# Side-chain replacements in a minibinder against a Roadblock/LAMTOR2 domain protein

The target is a Roadblock/LAMTOR2 domain-containing protein from Zetaproteobacteria.

Target sequence: MDKYKKACRDELEQLVAREANLNAALLCSVDGLPVAYAASVDIEADAIAAMCSSMLSLGDALAIQGGDDEECIQVVTQSRGHTVALIHAGTDMLLALMGSSELKLGMLLGHARKEVEIIIDLMSKSEQEKQQIEESKPATQKQPALLEELVKRVMQEAQNR

Starting binder: SRRELFRELFPVFKEVRELFFELVERFTGVSPRQKARARRFVQSLLILELVQAVGRGERDREAVHARLMDIVREDGVAALRSA

Predicted structure:
């Protein structure tokens, strides 16, 4: 069921272990949700994914100011101690790499490009496997009736009725 | 600290984002592509408001919740209903 998430996490763990100056690697949905991650330090993965998704989306919006066919290749932030690189990992995902400022930017981006290729391949194998399982959809139950009631009220207001 | 305030307010953002994503999932008459654009757009507006609230030192969780809900009601509905 979650083989692709485990495979991606294992790959990200190996990347972080291979590079001492790489503190974290996250695979996130473009909707700002963490899918798999590895870190050598304690991180708030949910928060990082939400911020990274928004930054990359703004990068895309900025890129099209130069032409409708333009795409954001990467977003980079640098602080005193850290460099973060964000790149697209297919159409629905992004990869975020967080390294110490001692890691040269070219090295960080090189890691990101190579890792994206690996991750896309892993997700492609999982997509074939997921299609085979689609008809036995796993049941995840959400339990506040209050949330569902709030959604119904907002949807009723949004509909033409 | 700002980091601590961010941690305290993030659950409020997460709750409101979940509500909007549920709204998008149930909204009819809108293509999957339009739904995806609405999710990305509104998530970005919500996280920006959270970041700005932290920058102001806002500690009133109810006020942050209300502003995030206003974004869903105004911008979220508009994004799903755009002509």

All structures and binding effects described here, however plausible, are computed predictions and have not been measured.

## 1. R17->S and R26->I

Two arginines in binder helix 1 are replaced. Their contacts are unknown, because the starting design, which is the first reference, cannot be placed reliably on the target. Predicted affinity decreases. The variant's placement is also uncertain, so contacts offer no explanation.

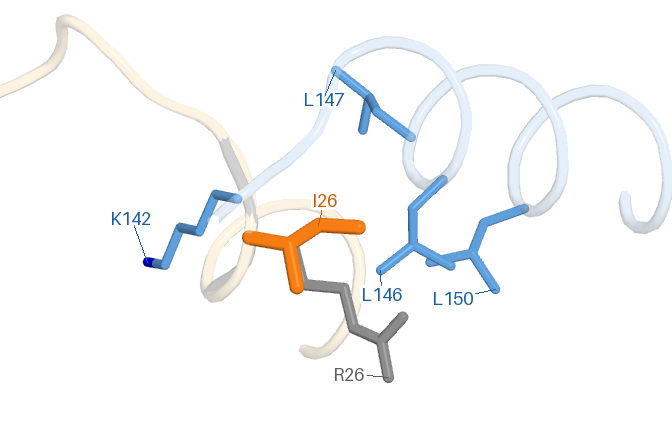
R26->I near target L147 and L150, with the old binder superimposed on the new pose (old side chain gray, new one orange, target residues blue). Only one of the repeated predictions is pictured each time, with dashes for its possible hydrogen bonds; the description keeps to bonds found in a majority of the models.

## 2. F13->Y and L19->A

In helix 1, binder F13 gains a hydroxyl and L19 is shortened to alanine; neither has known partners. The variant ranks about level with the reference and is not kept. Its binding mode remains undefined.

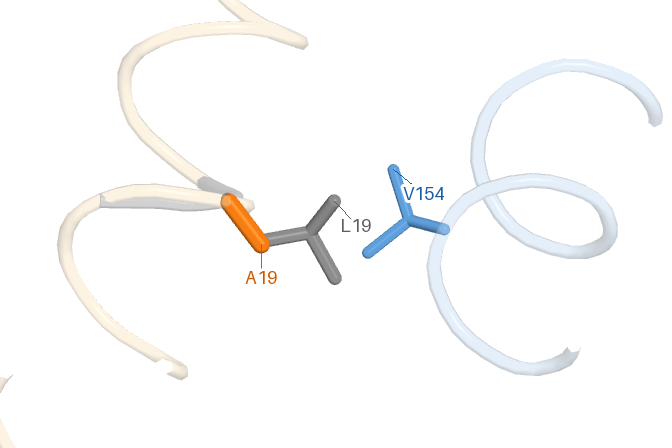
L19->A near target V154, with the old binder overlaid on the new pose.

## 3. A36->M and I47->M

Methionine replaces two residues in binder helix 2, again without assignable contacts. Predicted affinity rises sharply, and this variant becomes the reference.

A defined pose emerges, in which binder M36 lies against target V30, D31 and D92, and binder M47 against target A50, M51 and S54. The flexible, nonpolar side chains may anchor the helix at two points, although their contributions cannot be separated.

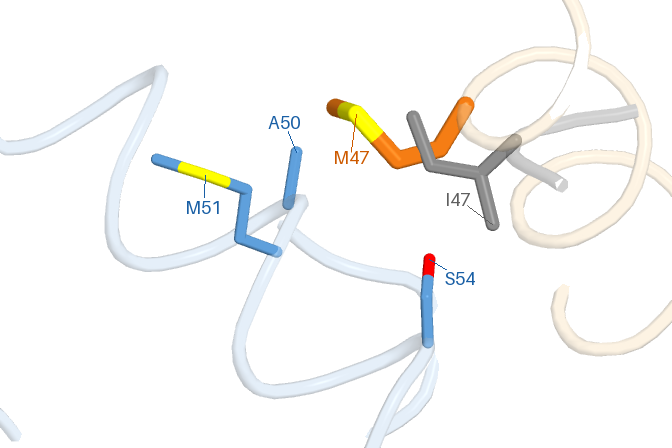
I47->M with target A50, M51 and S54.

## 4. T28->G and M69->E

Neither binder T28, in a loop, nor M69, in helix 3, contacts the target consistently. Replacing both leaves predicted affinity essentially unchanged, and the reference stands.

The binder shifts: its G28 grazes target T140, K142 and Q143, its E69 meets target M155, and its E22 forms a salt bridge with target R161. Binder L19 and R26 also reach target V154 and L150, respectively. Added contacts alone evidently do not ensure a better ranking.

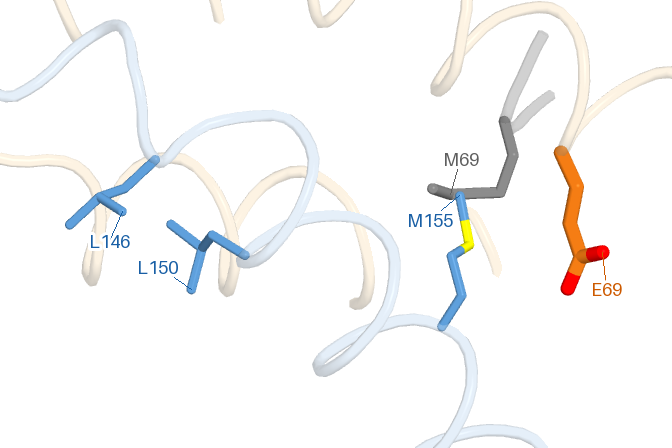
M69->E with target L146, L150 and M155.

## 5. Q43->F, V77->W and R81->A

Binder Q43, in helix 2, rests against target D31 and A50 and hydrogen-bonds to S53 and S54. Binder V77 and R81, in helix 3, have no persistent partners. The variant is expected to be a much weaker binder.

It has no reliable pose. Phenylalanine cannot supply the hydrogen bonds to the serines, a plausible cause, though the helix 3 replacements may contribute.

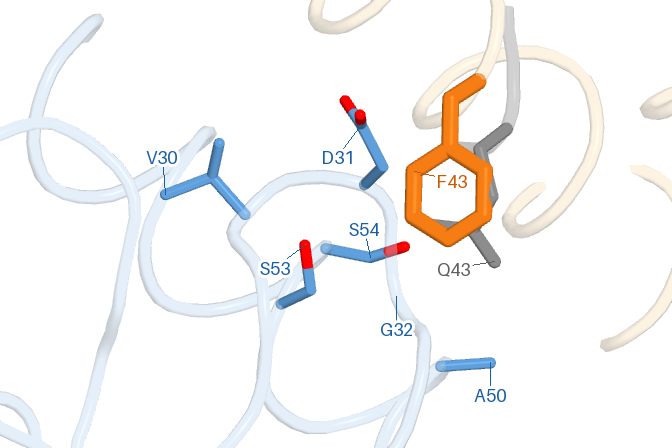
Q43->F with target D31, A50, S53 and S54.

## 6. R17->G and R39->H

Binder R17 hydrogen-bonds to the backbone of target G32, while binder R39, in helix 2, forms a salt bridge with target D31. With both replaced, predicted affinity falls steeply.

The binder can no longer be placed with confidence. Neither new residue has arginine's reach or dependable charge, and glycine may also loosen helix 1, so either replacement could be responsible.

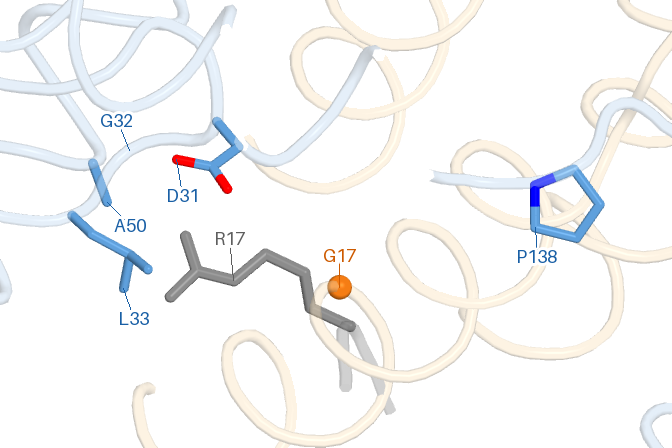
R17->G with target D31, G32 and L33.

## 7. E15->P

Proline replaces binder E15, a helix 1 residue with no stable target contact in the reference. The variant ranks lower.

P15 also lacks a partner, although binder R40 and S44 gain hydrogen bonds to target S57. The cost probably lies within the binder, since proline has no amide hydrogen to sustain the helix.

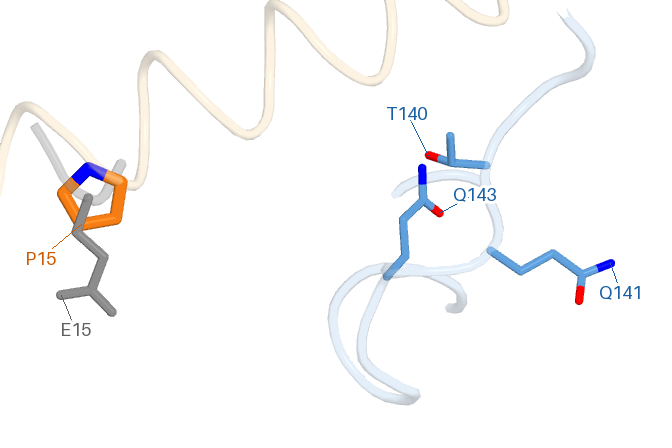
E15->P with target T140, Q141 and Q143.

## 8. Q43->N

Binder Q43, which touches target D31, A50, S53 and S54, is shortened by one methylene while keeping its amide. Predicted affinity increases, and N43 is carried forward.

N43 retains the D31 contact and the hydrogen bonds to the serines, and adds another to the backbone of target A50. As the pose adjusts, binder R26 and F27 meet target L150 and L147, respectively, and binder R40 hydrogen-bonds to target S57. The shorter amide probably lets helix 2 seat better at this polar site.

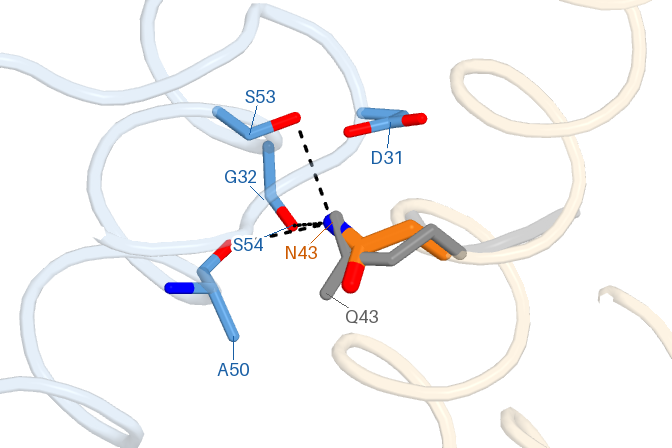
Q43->N with target D31, A50, S53 and S54.

## 9. S44->T

Binder S44, which sits in helix 2 against target S54, gains a methyl group. Predicted affinity holds about steady, and serine is retained. T44 touches the same residue, suggesting that the methyl fits but adds little.

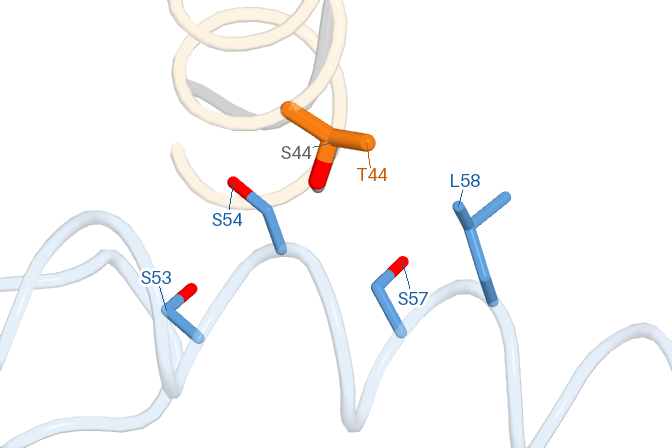
S44->T with target S54 and S57.

## 10. M36->R

Arginine replaces binder M36, which contacts target V30, D31 and D92. The variant ranks far lower.

R36 forms a salt bridge with target D92 but loses V30 and D31. The charge pair apparently cannot repay the lost packing, which suggests that this site favors nonpolar coverage despite its aspartates.

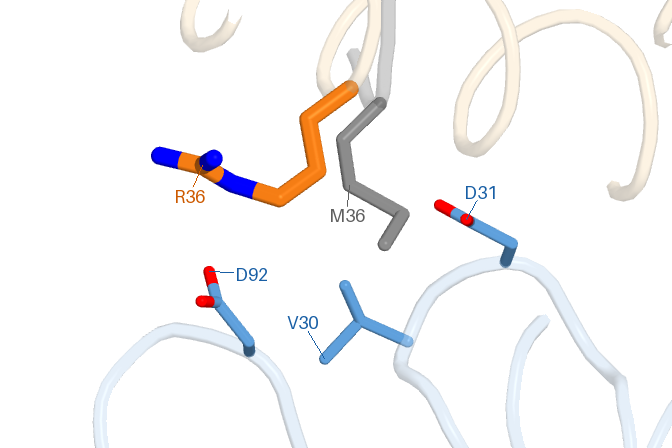
M36->R with target V30, D31 and D92.

## 11. R17->Y, L19->R and R39->L

In the reference, binder R17 bonds to the backbone of target G32, binder L19 touches target E157, and binder R39 pairs with target D31. A large decrease in predicted affinity follows their replacement.

No dependable pose remains. As in variant 6, both arginines facing target D31 and G32 are removed, which points to their importance without excluding an effect of L19->R.

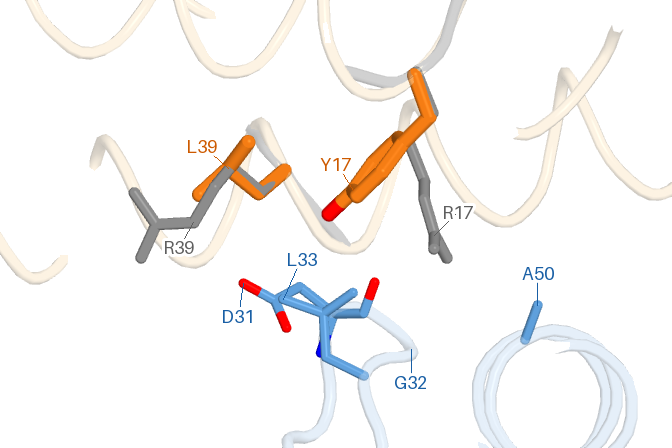
R17->Y and R39->L near target D31, G32 and L33, with the variant superimposed on the earlier design's pose.

## 12. R40->H

Binder R40, in helix 2, lies against target V30, hydrogen-bonds to S57 and forms a salt bridge with D60. With histidine here, predicted affinity falls markedly.

This single replacement leaves the pose unresolved. Histidine is shorter and mostly neutral, so it probably cannot span these partners or complement target D60.

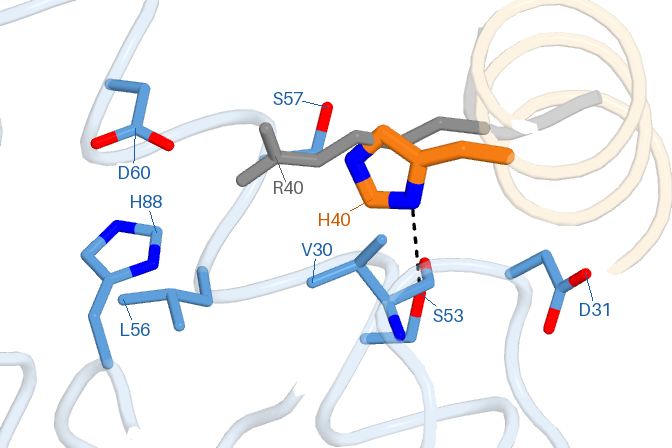
R40->H with target V30, S57 and D60.

## 13. E18->G, L19->Y and H65->F

In binder helix 1, E18 has no regular partner and L19 touches target E157; in helix 3, H65 rests against target R161. The variant is expected to be a stronger binder and becomes the reference.

Binder Y19 covers target V154, E157 and A158, while binder F65 stays against R161 and G18 remains unengaged. Elsewhere, binder F10 and K14 meet target A50 and D46, respectively, and binder E62 forms a salt bridge with target R161. Tyrosine's broader coverage of the target helix may explain the gain, but it is not tested alone.

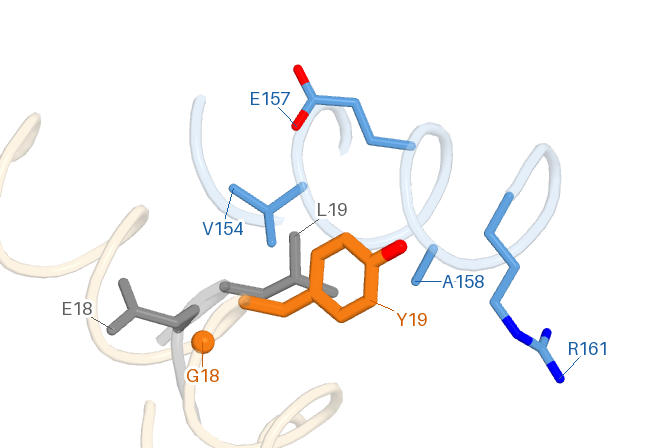
L19->Y and E18->G with target V154, E157, A158 and R161.

## 14. E15->Q, N43->D and V77->Y

Binder E15 now pairs with target R161, and binder V77 touches target V151. Binder N43 hydrogen-bonds to target A50, S53 and S54. Replacing all three gives a variant that ranks much lower.

Its placement is uncertain. Aspartate cannot donate asparagine's hydrogen bonds and would bring negative charge near target D31. Loss of the R161 salt bridge or crowding by tyrosine could also matter.

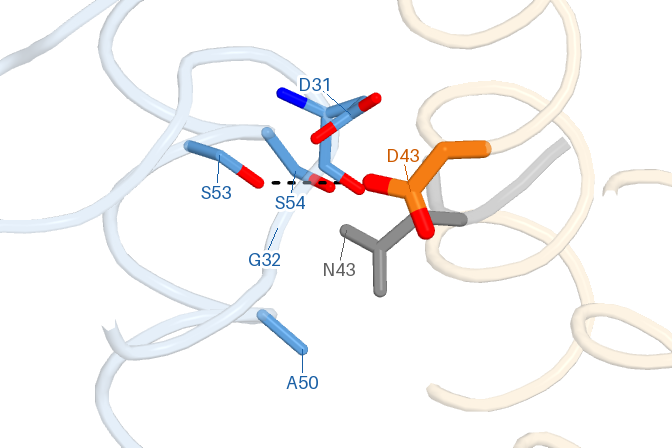
N43->D with target D31, A50, S53 and S54.

## 15. R17->V, Y19->K and F65->Y

Binder R17 engages the backbone of target G32, binder Y19 covers target V154, E157 and A158, and binder F65 adjoins target R161. Predicted affinity decreases greatly when they are replaced.

V17 loses the backbone bond, K19 has only a salt bridge with target E157, and Y65 touches target A158 and R161. Binder F10, K14 and L23 lose their respective contacts with target A50, D46 and V151. As in variant 10, a salt bridge takes the place of packing, although the other replacements may share the cost.

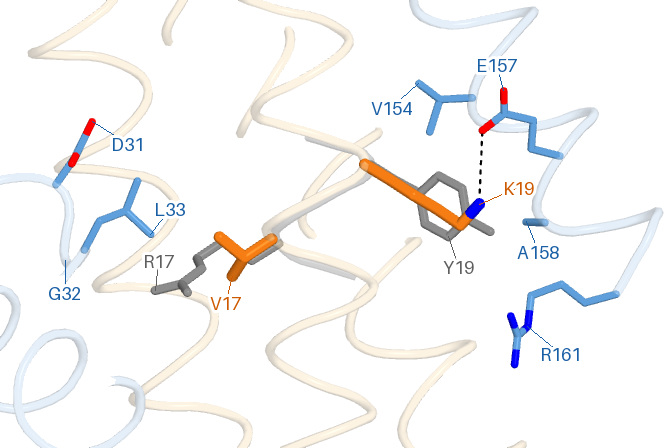
Y19->K and R17->V with target G32, V154, E157 and A158.

## Final design and target preferences

Variant 13 is the best design and ranks far higher than the start. It carries E18->G, L19->Y, A36->M, Q43->N, I47->M and H65->F.

Final sequence: SRRELFRELFPVFKEVRGYFFELVERFTGVSPRQKMRARRFVNSLLMLELVQAVGRGERDREAVFARLMDIVREDGVAALRSA

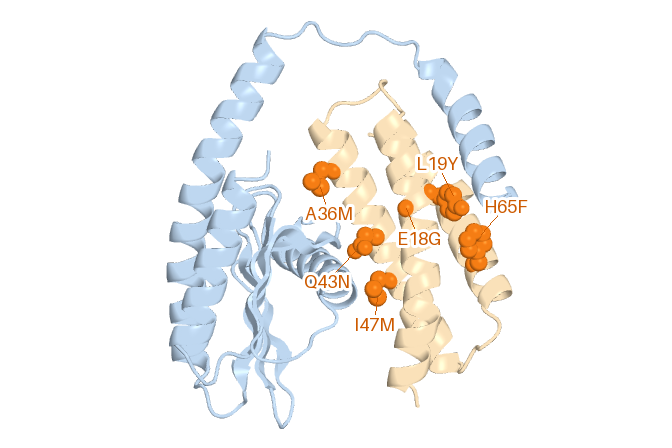
The final complex, with the target pale blue, the binder pale orange and side chains that differ from the start as orange spheres.

The predictions favor an interface built around binder helix 2. It needs flexible nonpolar side chains, with M36 over target V30 and M47 against target A50 and M51. Between them, binder R40 reaches target S57 and D60, and the short, neutral amide of N43 bonds to target A50, S53 and S54. Single replacements support the choices at 36, 40 and 43, whereas the evidence for M47, and for binder R17 and R39 beside target G32 and D31, comes from combined ones.

Against the target's C-terminal helix, the favored design places aromatic Y19 and F65 alongside nonpolar L23, F27, M69, V77 and L80, while its acidic E15 and E62 pair with target R161.

The predictions disfavor proline within helix 1, removal of the arginines at 17, 39 and 40, and giving up broad packing for a salt bridge at 36. Less certainly, they also disfavor a positive charge at 19 and an aromatic or acidic residue at 43.